Minibinder substitutions against a Streptococcus HTH marR-type domain-containing protein

Target sequence: MFEEWLAMHQKHEQIKMKLENFFLKQGVNLNTYTVCYILKDQPNLELRVTELSQKLGLSTSATSRLATKMEAETGFVRREICEEDNRALYIVLTAEGKQFLEEGELKVHELLAHQDL

Starting binder: GPSEEDLDDLLRYGETYARNSPGMDSPSTTIQIMVSLAVDAGFSEAEATREVRAALRGYDEDDDDEDELPRRAYDALVRLVERRRR

Folding the sequences together gives this model.
């Protein structure tokens, strides 16, 4: 029971390290890809920053900083304030973010296929 | 040992992590990522681990900024590279 949990945890950390190294060599981090991946499945390709942070397992502050850098440096997302939703901040996937997902799809699939998931 | 290109790449990849990862990873995960980058560049795992762990000594999640963790880890990579270039 605990030994099996520990093995899963160690495997998760190993896979995360491989994915992170792959994306760092492209000038972004793993969470940049993950944000784009999550948003592609959402209605209107968007989420509140608070909802996005929950899906990422990050604080809202860390998520907001990542989204700001992504918008400024990559253009993979846009930040929008929705007046109808009590001025909530939304993170919206752009065409550039979709392109980034498509370019990474085969390599991410190959990396994960070797990990016995 | 690492070539000049390997050293330049290590610093570029490490800087990318430090810029983009505040608040995202535990100290343990940060060490693993930075050590992996250094090993890819040609440093021994033991040397890289020692340097990165030393840089994170005394880091306190309650007292230190989220930026501090990846910044210290990046500074360890800079020290590894500077030592190799001397």

All structures here are computed, and each change in binding reflects a prediction for that variant's interface rather than a measurement.

1. Changing threonine 29 to proline and serine 36 to alanine is predicted to make the binder bind much more weakly than the template (the best design so far, here the starting binder). In the template's helix 2, Thr29 hydrogen-bonds to target Glu13, while Ser36 rests against target Met17 and hydrogen-bonds to target Asn21. The mutant cannot be placed reliably on the target. Both hydroxyls are gone and proline may distort the helix, but the two effects cannot be separated.

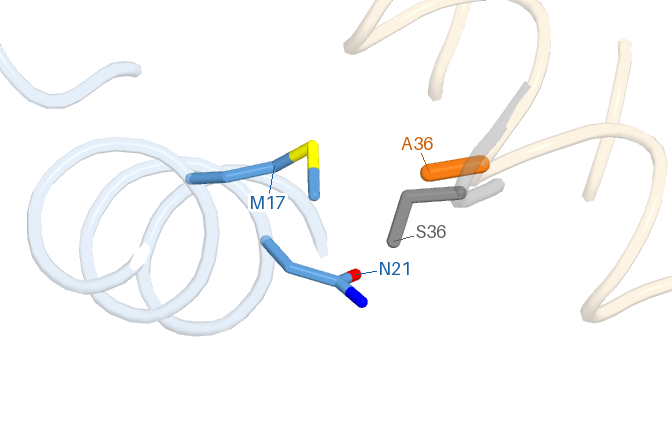
Serine 36 to alanine beside target Met17 and Asn21, with the old side chain in gray, the new one in orange and target residues in blue. Each close-up shows one of several predicted models, with close polar atoms joined by dashes; the discussion ignores those that don't recur across predictions.

2. With isoleucine 33 changed to alanine, the mutant is expected to be a far weaker binder. Ile33, in helix 2, lies against target Glu20, and without it no dependable binding arrangement emerges. A methyl group is probably too small to fill this part of the interface.

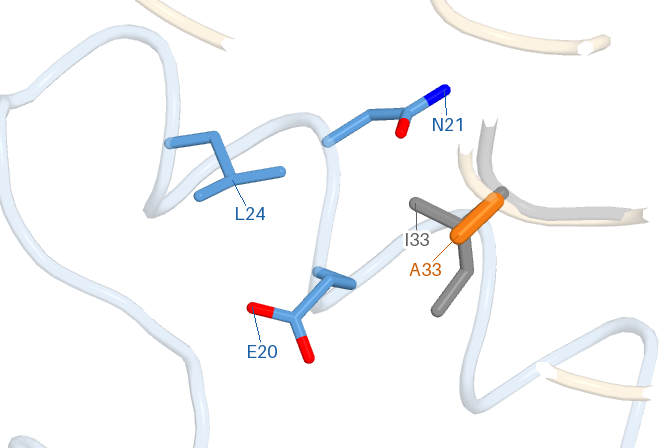
Isoleucine 33 to alanine, with target Glu20, Asn21 and Leu24.

3. Asparagine 20 to glutamine, together with methionine 24 to glutamine, gives a mutant predicted to bind more tightly. In helix 1, Gln20 keeps the main-chain hydrogen bond that Asn20 makes to target Asn29. Its longer side chain also bonds to the backbone of target Gly27 and Asn29 and touches Val28. In the following loop, Met24 contacts target Asn31, Leu58 and Leu66, whereas Gln24 contacts Leu58 and Ala62. The backbones of binder Arg19 and Ser21 gain hydrogen bonds to target Lys69. The extra bonds plausibly help, though neither substitution can be credited alone. This mutant becomes the template.

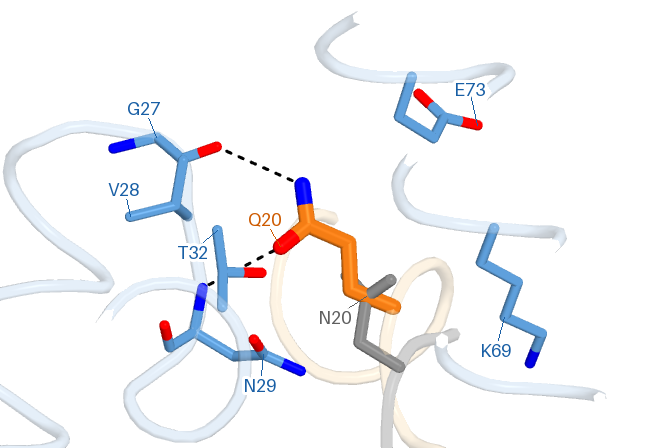
Asparagine 20 to glutamine, with target Gly27, Val28, Asn29, Thr32, Lys69 and Glu73.

4. Substituting arginine 12 to isoleucine yields what is expected to be a weaker binder. Neither side chain makes lasting contact with the target from this helix 1 position, and binder Gln20 even gains a hydrogen bond to target Glu73. The contacts do not explain the loss.

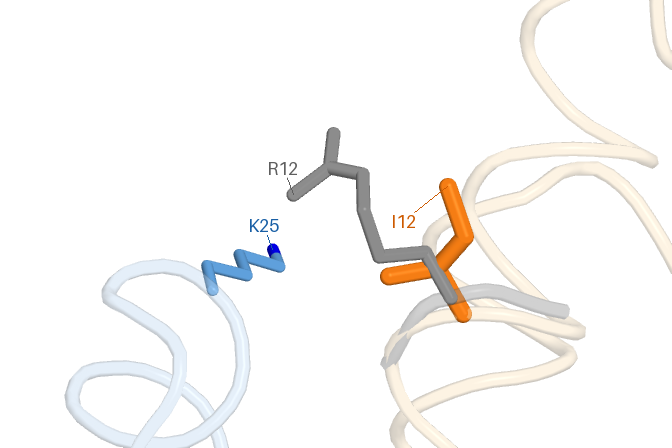
Arginine 12 to isoleucine, with target Lys25.

5. The glutamate 66 to arginine mutant is predicted to bind more tightly. Glu66, in helix 4, forms a salt bridge with target Arg65, while Arg66 has no persistent partner on the target. The contacts leave the gain unexplained, but they suggest that this salt bridge is dispensable. Arg66 is carried into the template.

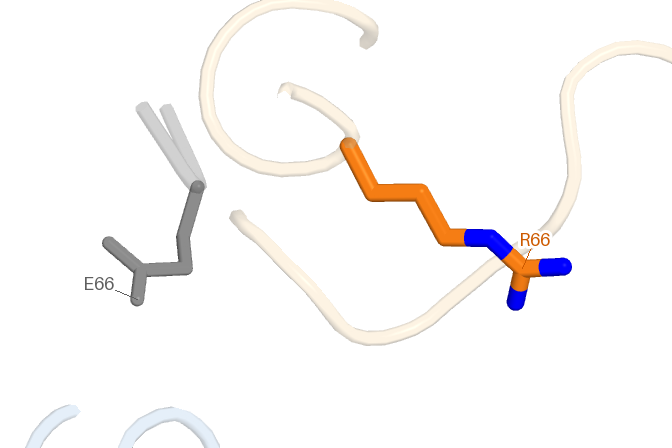
Glutamate 66 to arginine, with the old binder laid onto the new pose and no target residue near enough to draw.

6. Leucine 37 to glutamine is expected to produce a much weaker binder. Leu37, in helix 2, sits against target Leu24. Gln37 keeps that contact and adds a hydrogen bond to target Asn21. The new bond apparently does not repay the cost of putting a polar amide beside a hydrophobic side chain.

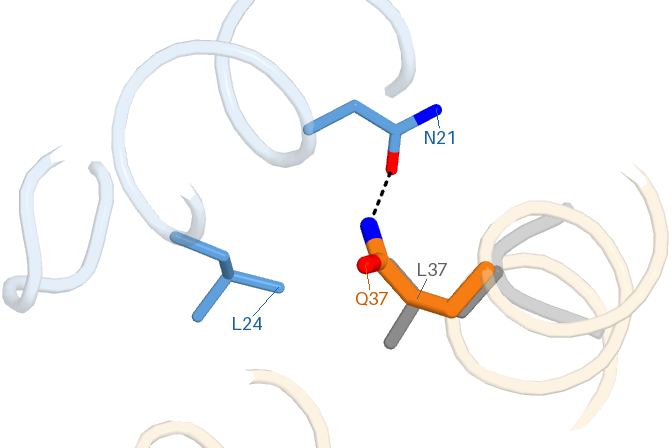
Leucine 37 to glutamine, with target Asn21 and Leu24.

7. When isoleucine 33 goes to phenylalanine, the binder is predicted to bind far more weakly. Ile33 touches target Met17 and Glu20, whereas the ring touches Glu20 and Leu24. Binder Ser36 loses its contacts with target Met17 and Asn21, and binder Leu37 loses target Leu24. The ring seems too bulky for helix 2 to seat properly. Together with the alanine result, this points to a narrow size range.

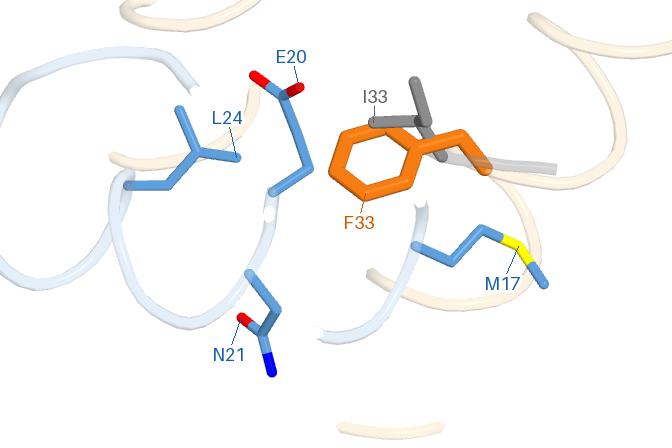
Isoleucine 33 to phenylalanine, with target Met17, Glu20, Asn21 and Leu24.

8. Serine 21 to alanine gives a mutant expected to be a weaker binder. From the loop after helix 1, Ser21 hydrogen-bonds to target Asn29, which Ala21 only grazes. Removal of the hydroxyl is the likely cause.

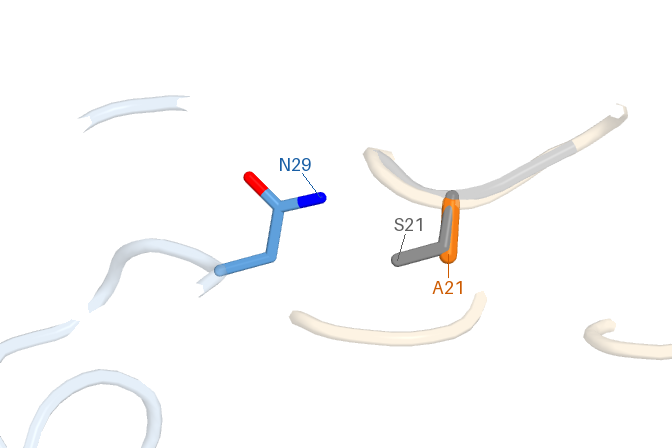
Serine 21 to alanine, with target Asn29.

9. A mutant combining glutamine 32 to histidine with aspartate 67 to asparagine is predicted to bind much more weakly. Gln32, in helix 2, just brushes target Glu13 and Met17, and His32 brushes only Met17. In helix 4, Asp67 forms a salt bridge with target Arg65, which neutral Asn67 scarcely reaches. Binder Thr29 gains a hydrogen bond to target Glu13. The lost charge pair is a plausible cause, but the histidine may also contribute.

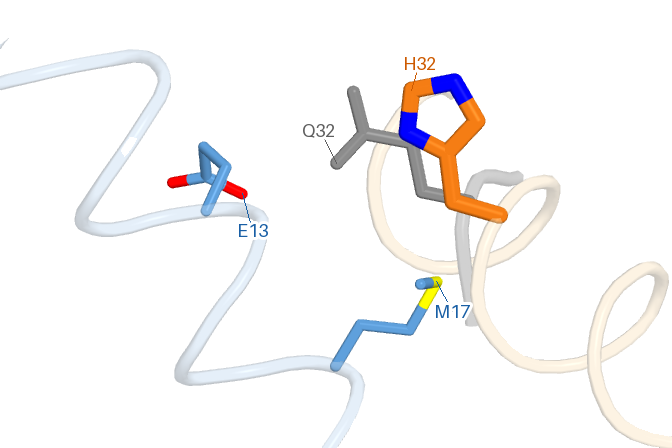
Glutamine 32 to histidine, with target Glu13 and Met17.

10. After tyrosine 17 is changed to phenylalanine, the design is expected to be a weaker binder. Tyr17, in helix 1, lies against target Glu20 and Leu24, and Phe17 retains only Leu24. Binder Gln20 also stops packing against target Asn29, although binder Asp40 gains contact with target Lys25. The hydroxyl probably suits the polar edge of this patch, even without a hydrogen bond to the target.

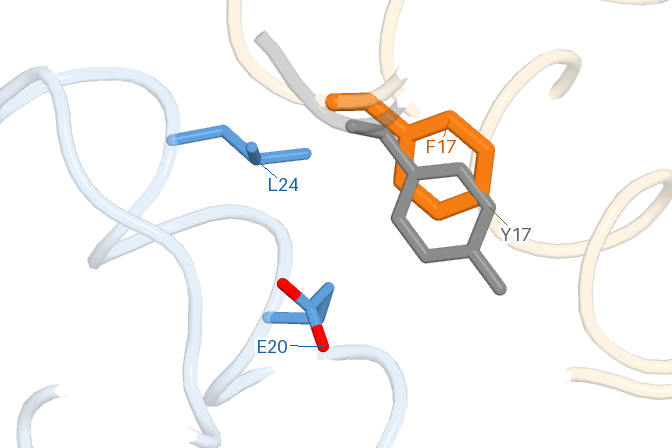
Tyrosine 17 to phenylalanine, with target Glu20 and Leu24.

11. Glutamine 20 to tryptophan is predicted to make the design bind more tightly. Like Gln20, Trp20 hydrogen-bonds to the target's Gly27 backbone, bonds to Asn29 through its own main chain, and touches Val28 and Asn29. It gives up the side-chain bonds to the Asn29 backbone and Glu73, but its ring reaches target Leu66, Lys69, Met70, Glu73 and Thr74. Burying this largely nonpolar surface probably outweighs those losses, as well as the lost salt bridge between binder Asp40 and target Lys25 and the approach of binder Arg19 to the like-charged target Lys69. The template now includes Trp20.

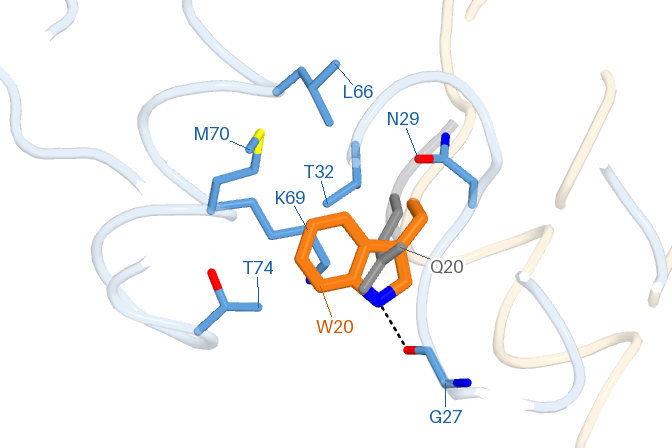
Glutamine 20 to tryptophan, with target Gly27, Asn29, Thr32, Leu66, Lys69, Met70 and Thr74.

12. Pairing isoleucine 33 to leucine with arginine 66 to proline leaves predicted binding about the same. Leu33 keeps the contact with target Glu20 and adds Met17, consistent with a site that accepts a medium aliphatic side chain. Neither Arg66 nor Pro66 engages the target consistently. The template is unchanged.

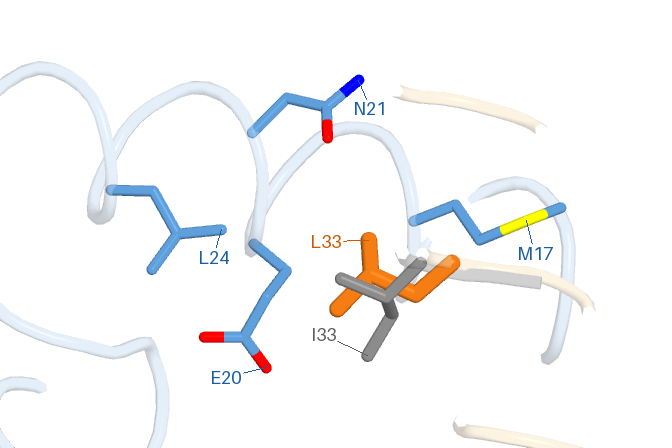
Isoleucine 33 to leucine, with target Met17, Glu20, Asn21 and Leu24.

13. With aspartate 6 to glutamate and aspartate 25 to glutamate, the mutant is expected to bind about as well as the template, which stays. Position 6, in helix 1, has no lasting target contact with either residue. In the loop, Glu25 behaves like Asp25, forming a salt bridge with target Lys16 while sitting near the like-charged target Glu20.

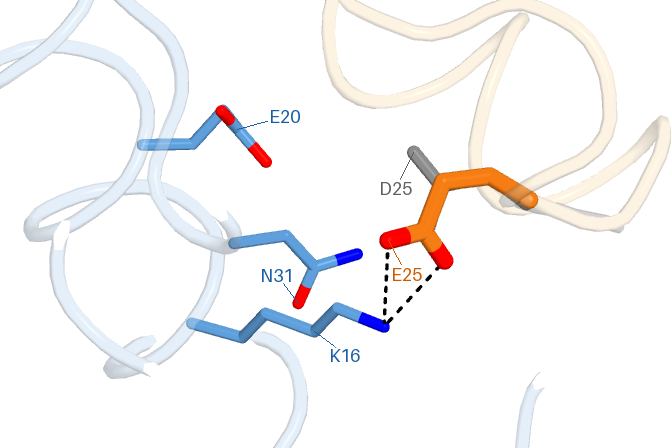
Aspartate 25 to glutamate, with target Lys16, Glu20 and Asn31.

14. Threonine 16 to valine makes no appreciable difference to predicted binding and is not kept. From helix 1, both side chains contact target Leu24, Gly27 and Val28. Their shared branched shape seems to matter more than the hydroxyl.

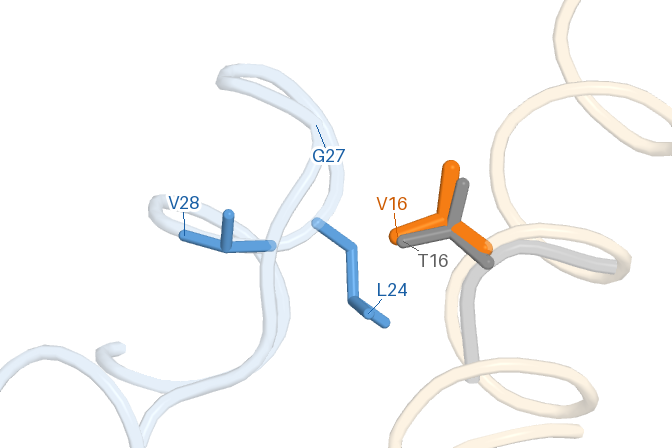
Threonine 16 to valine, with target Leu24, Gly27 and Val28.

15. The combination of tyrosine 13 to arginine and aspartate 25 to glutamate is expected to be a far weaker binder. Tyr13, in helix 1, rests on target Lys25, and Arg13 touches both Leu24 and Lys25. Glu25 keeps the salt bridge to target Lys16, but the contacts around the binder's loop shift. Ser21 and Gln24 lose their hydrogen bonds to target Asn29, and Arg19 leaves target Lys69. Instead, Gln24 bonds to target Ser59 and Pro22 meets target Leu58. This rearrangement may underlie the loss.

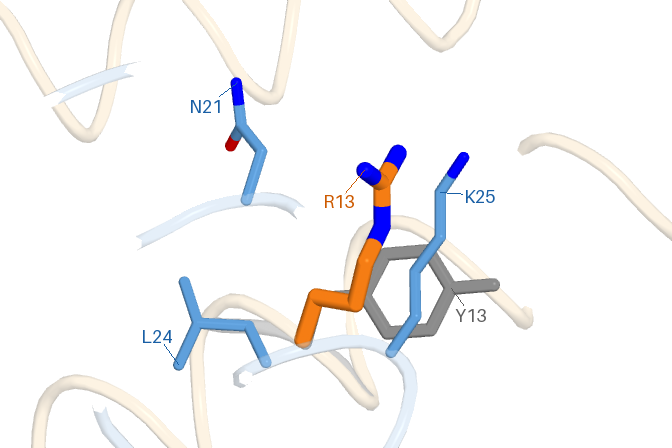
Tyrosine 13 to arginine, with target Asn21, Leu24 and Lys25.

16. Tyrosine 13 to arginine alongside isoleucine 33 to leucine is predicted to bind about as tightly as the template, which is retained. Arg13 hydrogen-bonds to target Asn21 and touches Leu24 and Lys25, though it brings a positive charge close to that lysine. Leu33 again contacts target Met17 and Glu20. Binder Ser36 loses its bond to target Asn21 and binder Leu37 its contact with target Leu24, so gains and losses appear to cancel.

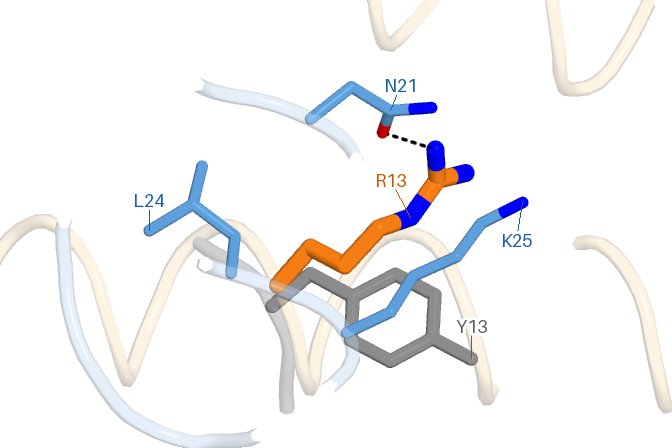
Tyrosine 13 to arginine in the mutant that also carries Leu33, with target Asn21, Leu24 and Lys25.

17. On its own, tyrosine 13 to arginine is expected to be neither a stronger nor a weaker binder, and it is not kept. Arg13 makes the same contacts as in mutant 16, gaining a hydrogen bond to target Asn21 as binder Ser36 loses one. Arg13 is therefore tolerated alone, and Glu25 is tolerated in mutant 13, so the large loss in mutant 15 appears to arise from their combination.

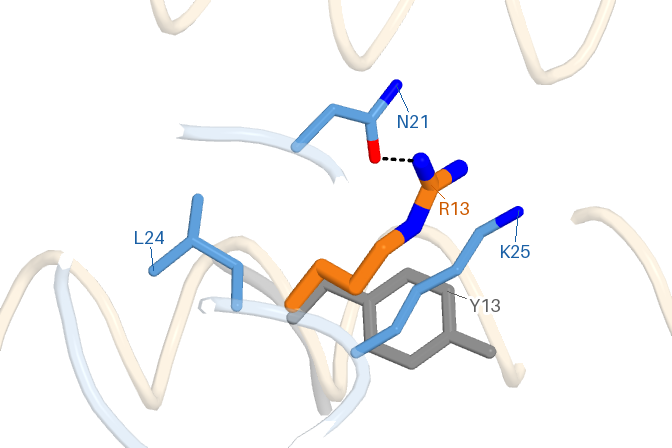
Tyrosine 13 to arginine as a single substitution, with target Asn21, Leu24 and Lys25.

The best design overall is mutant 11, which carries Trp20, Gln24 and Arg66. It has a confidently modelled interface and is predicted to bind much more tightly than the starting binder.

Final binder: GPSEEDLDDLLRYGETYARWSPGQDSPSTTIQIMVSLAVDAGFSEAEATREVRAALRGYDEDDDDRDELPRRAYDALVRLVERRRR

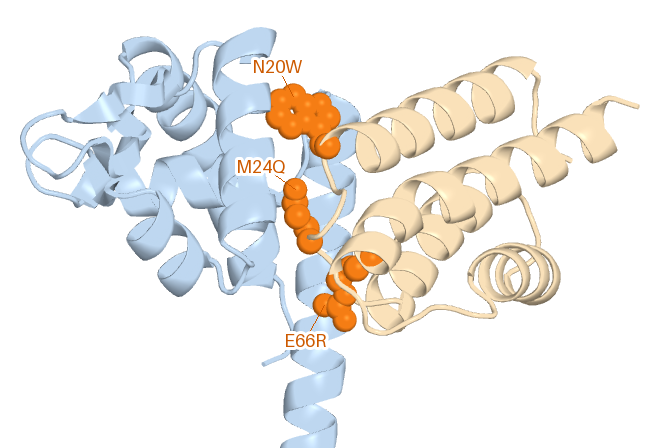
The whole final complex, with the target in pale blue, the binder in pale orange and the side chains that differ from the start as orange spheres.

Against this target, the predictions favor a large aromatic at binder position 20, where tryptophan spans target Val28, Leu66 and Met70 and bonds to the Gly27 backbone. Around target Leu24, they favor tyrosine at binder position 17, a small branched residue at 16 and leucine at 37. Position 33, against target Met17 and Glu20, suits isoleucine or leucine. The favored polar support is Ser21 bonding to target Asn29. The best design also pairs Gln24 with target Asn29 and Asn31, Asp25 with target Lys16, and Asp67 with target Arg65, though none of these is tested alone.

The predictions argue against alanine or phenylalanine at binder position 33, glutamine at 37, isoleucine at 12, and removal of the hydroxyl at 17 or 21. They prefer arginine to glutamate at 66, despite the lost salt bridge. They also disfavor Pro29 with Ala36, His32 with Asn67, and Arg13 with Glu25, the last a pair whose members are each tolerated in other mutants.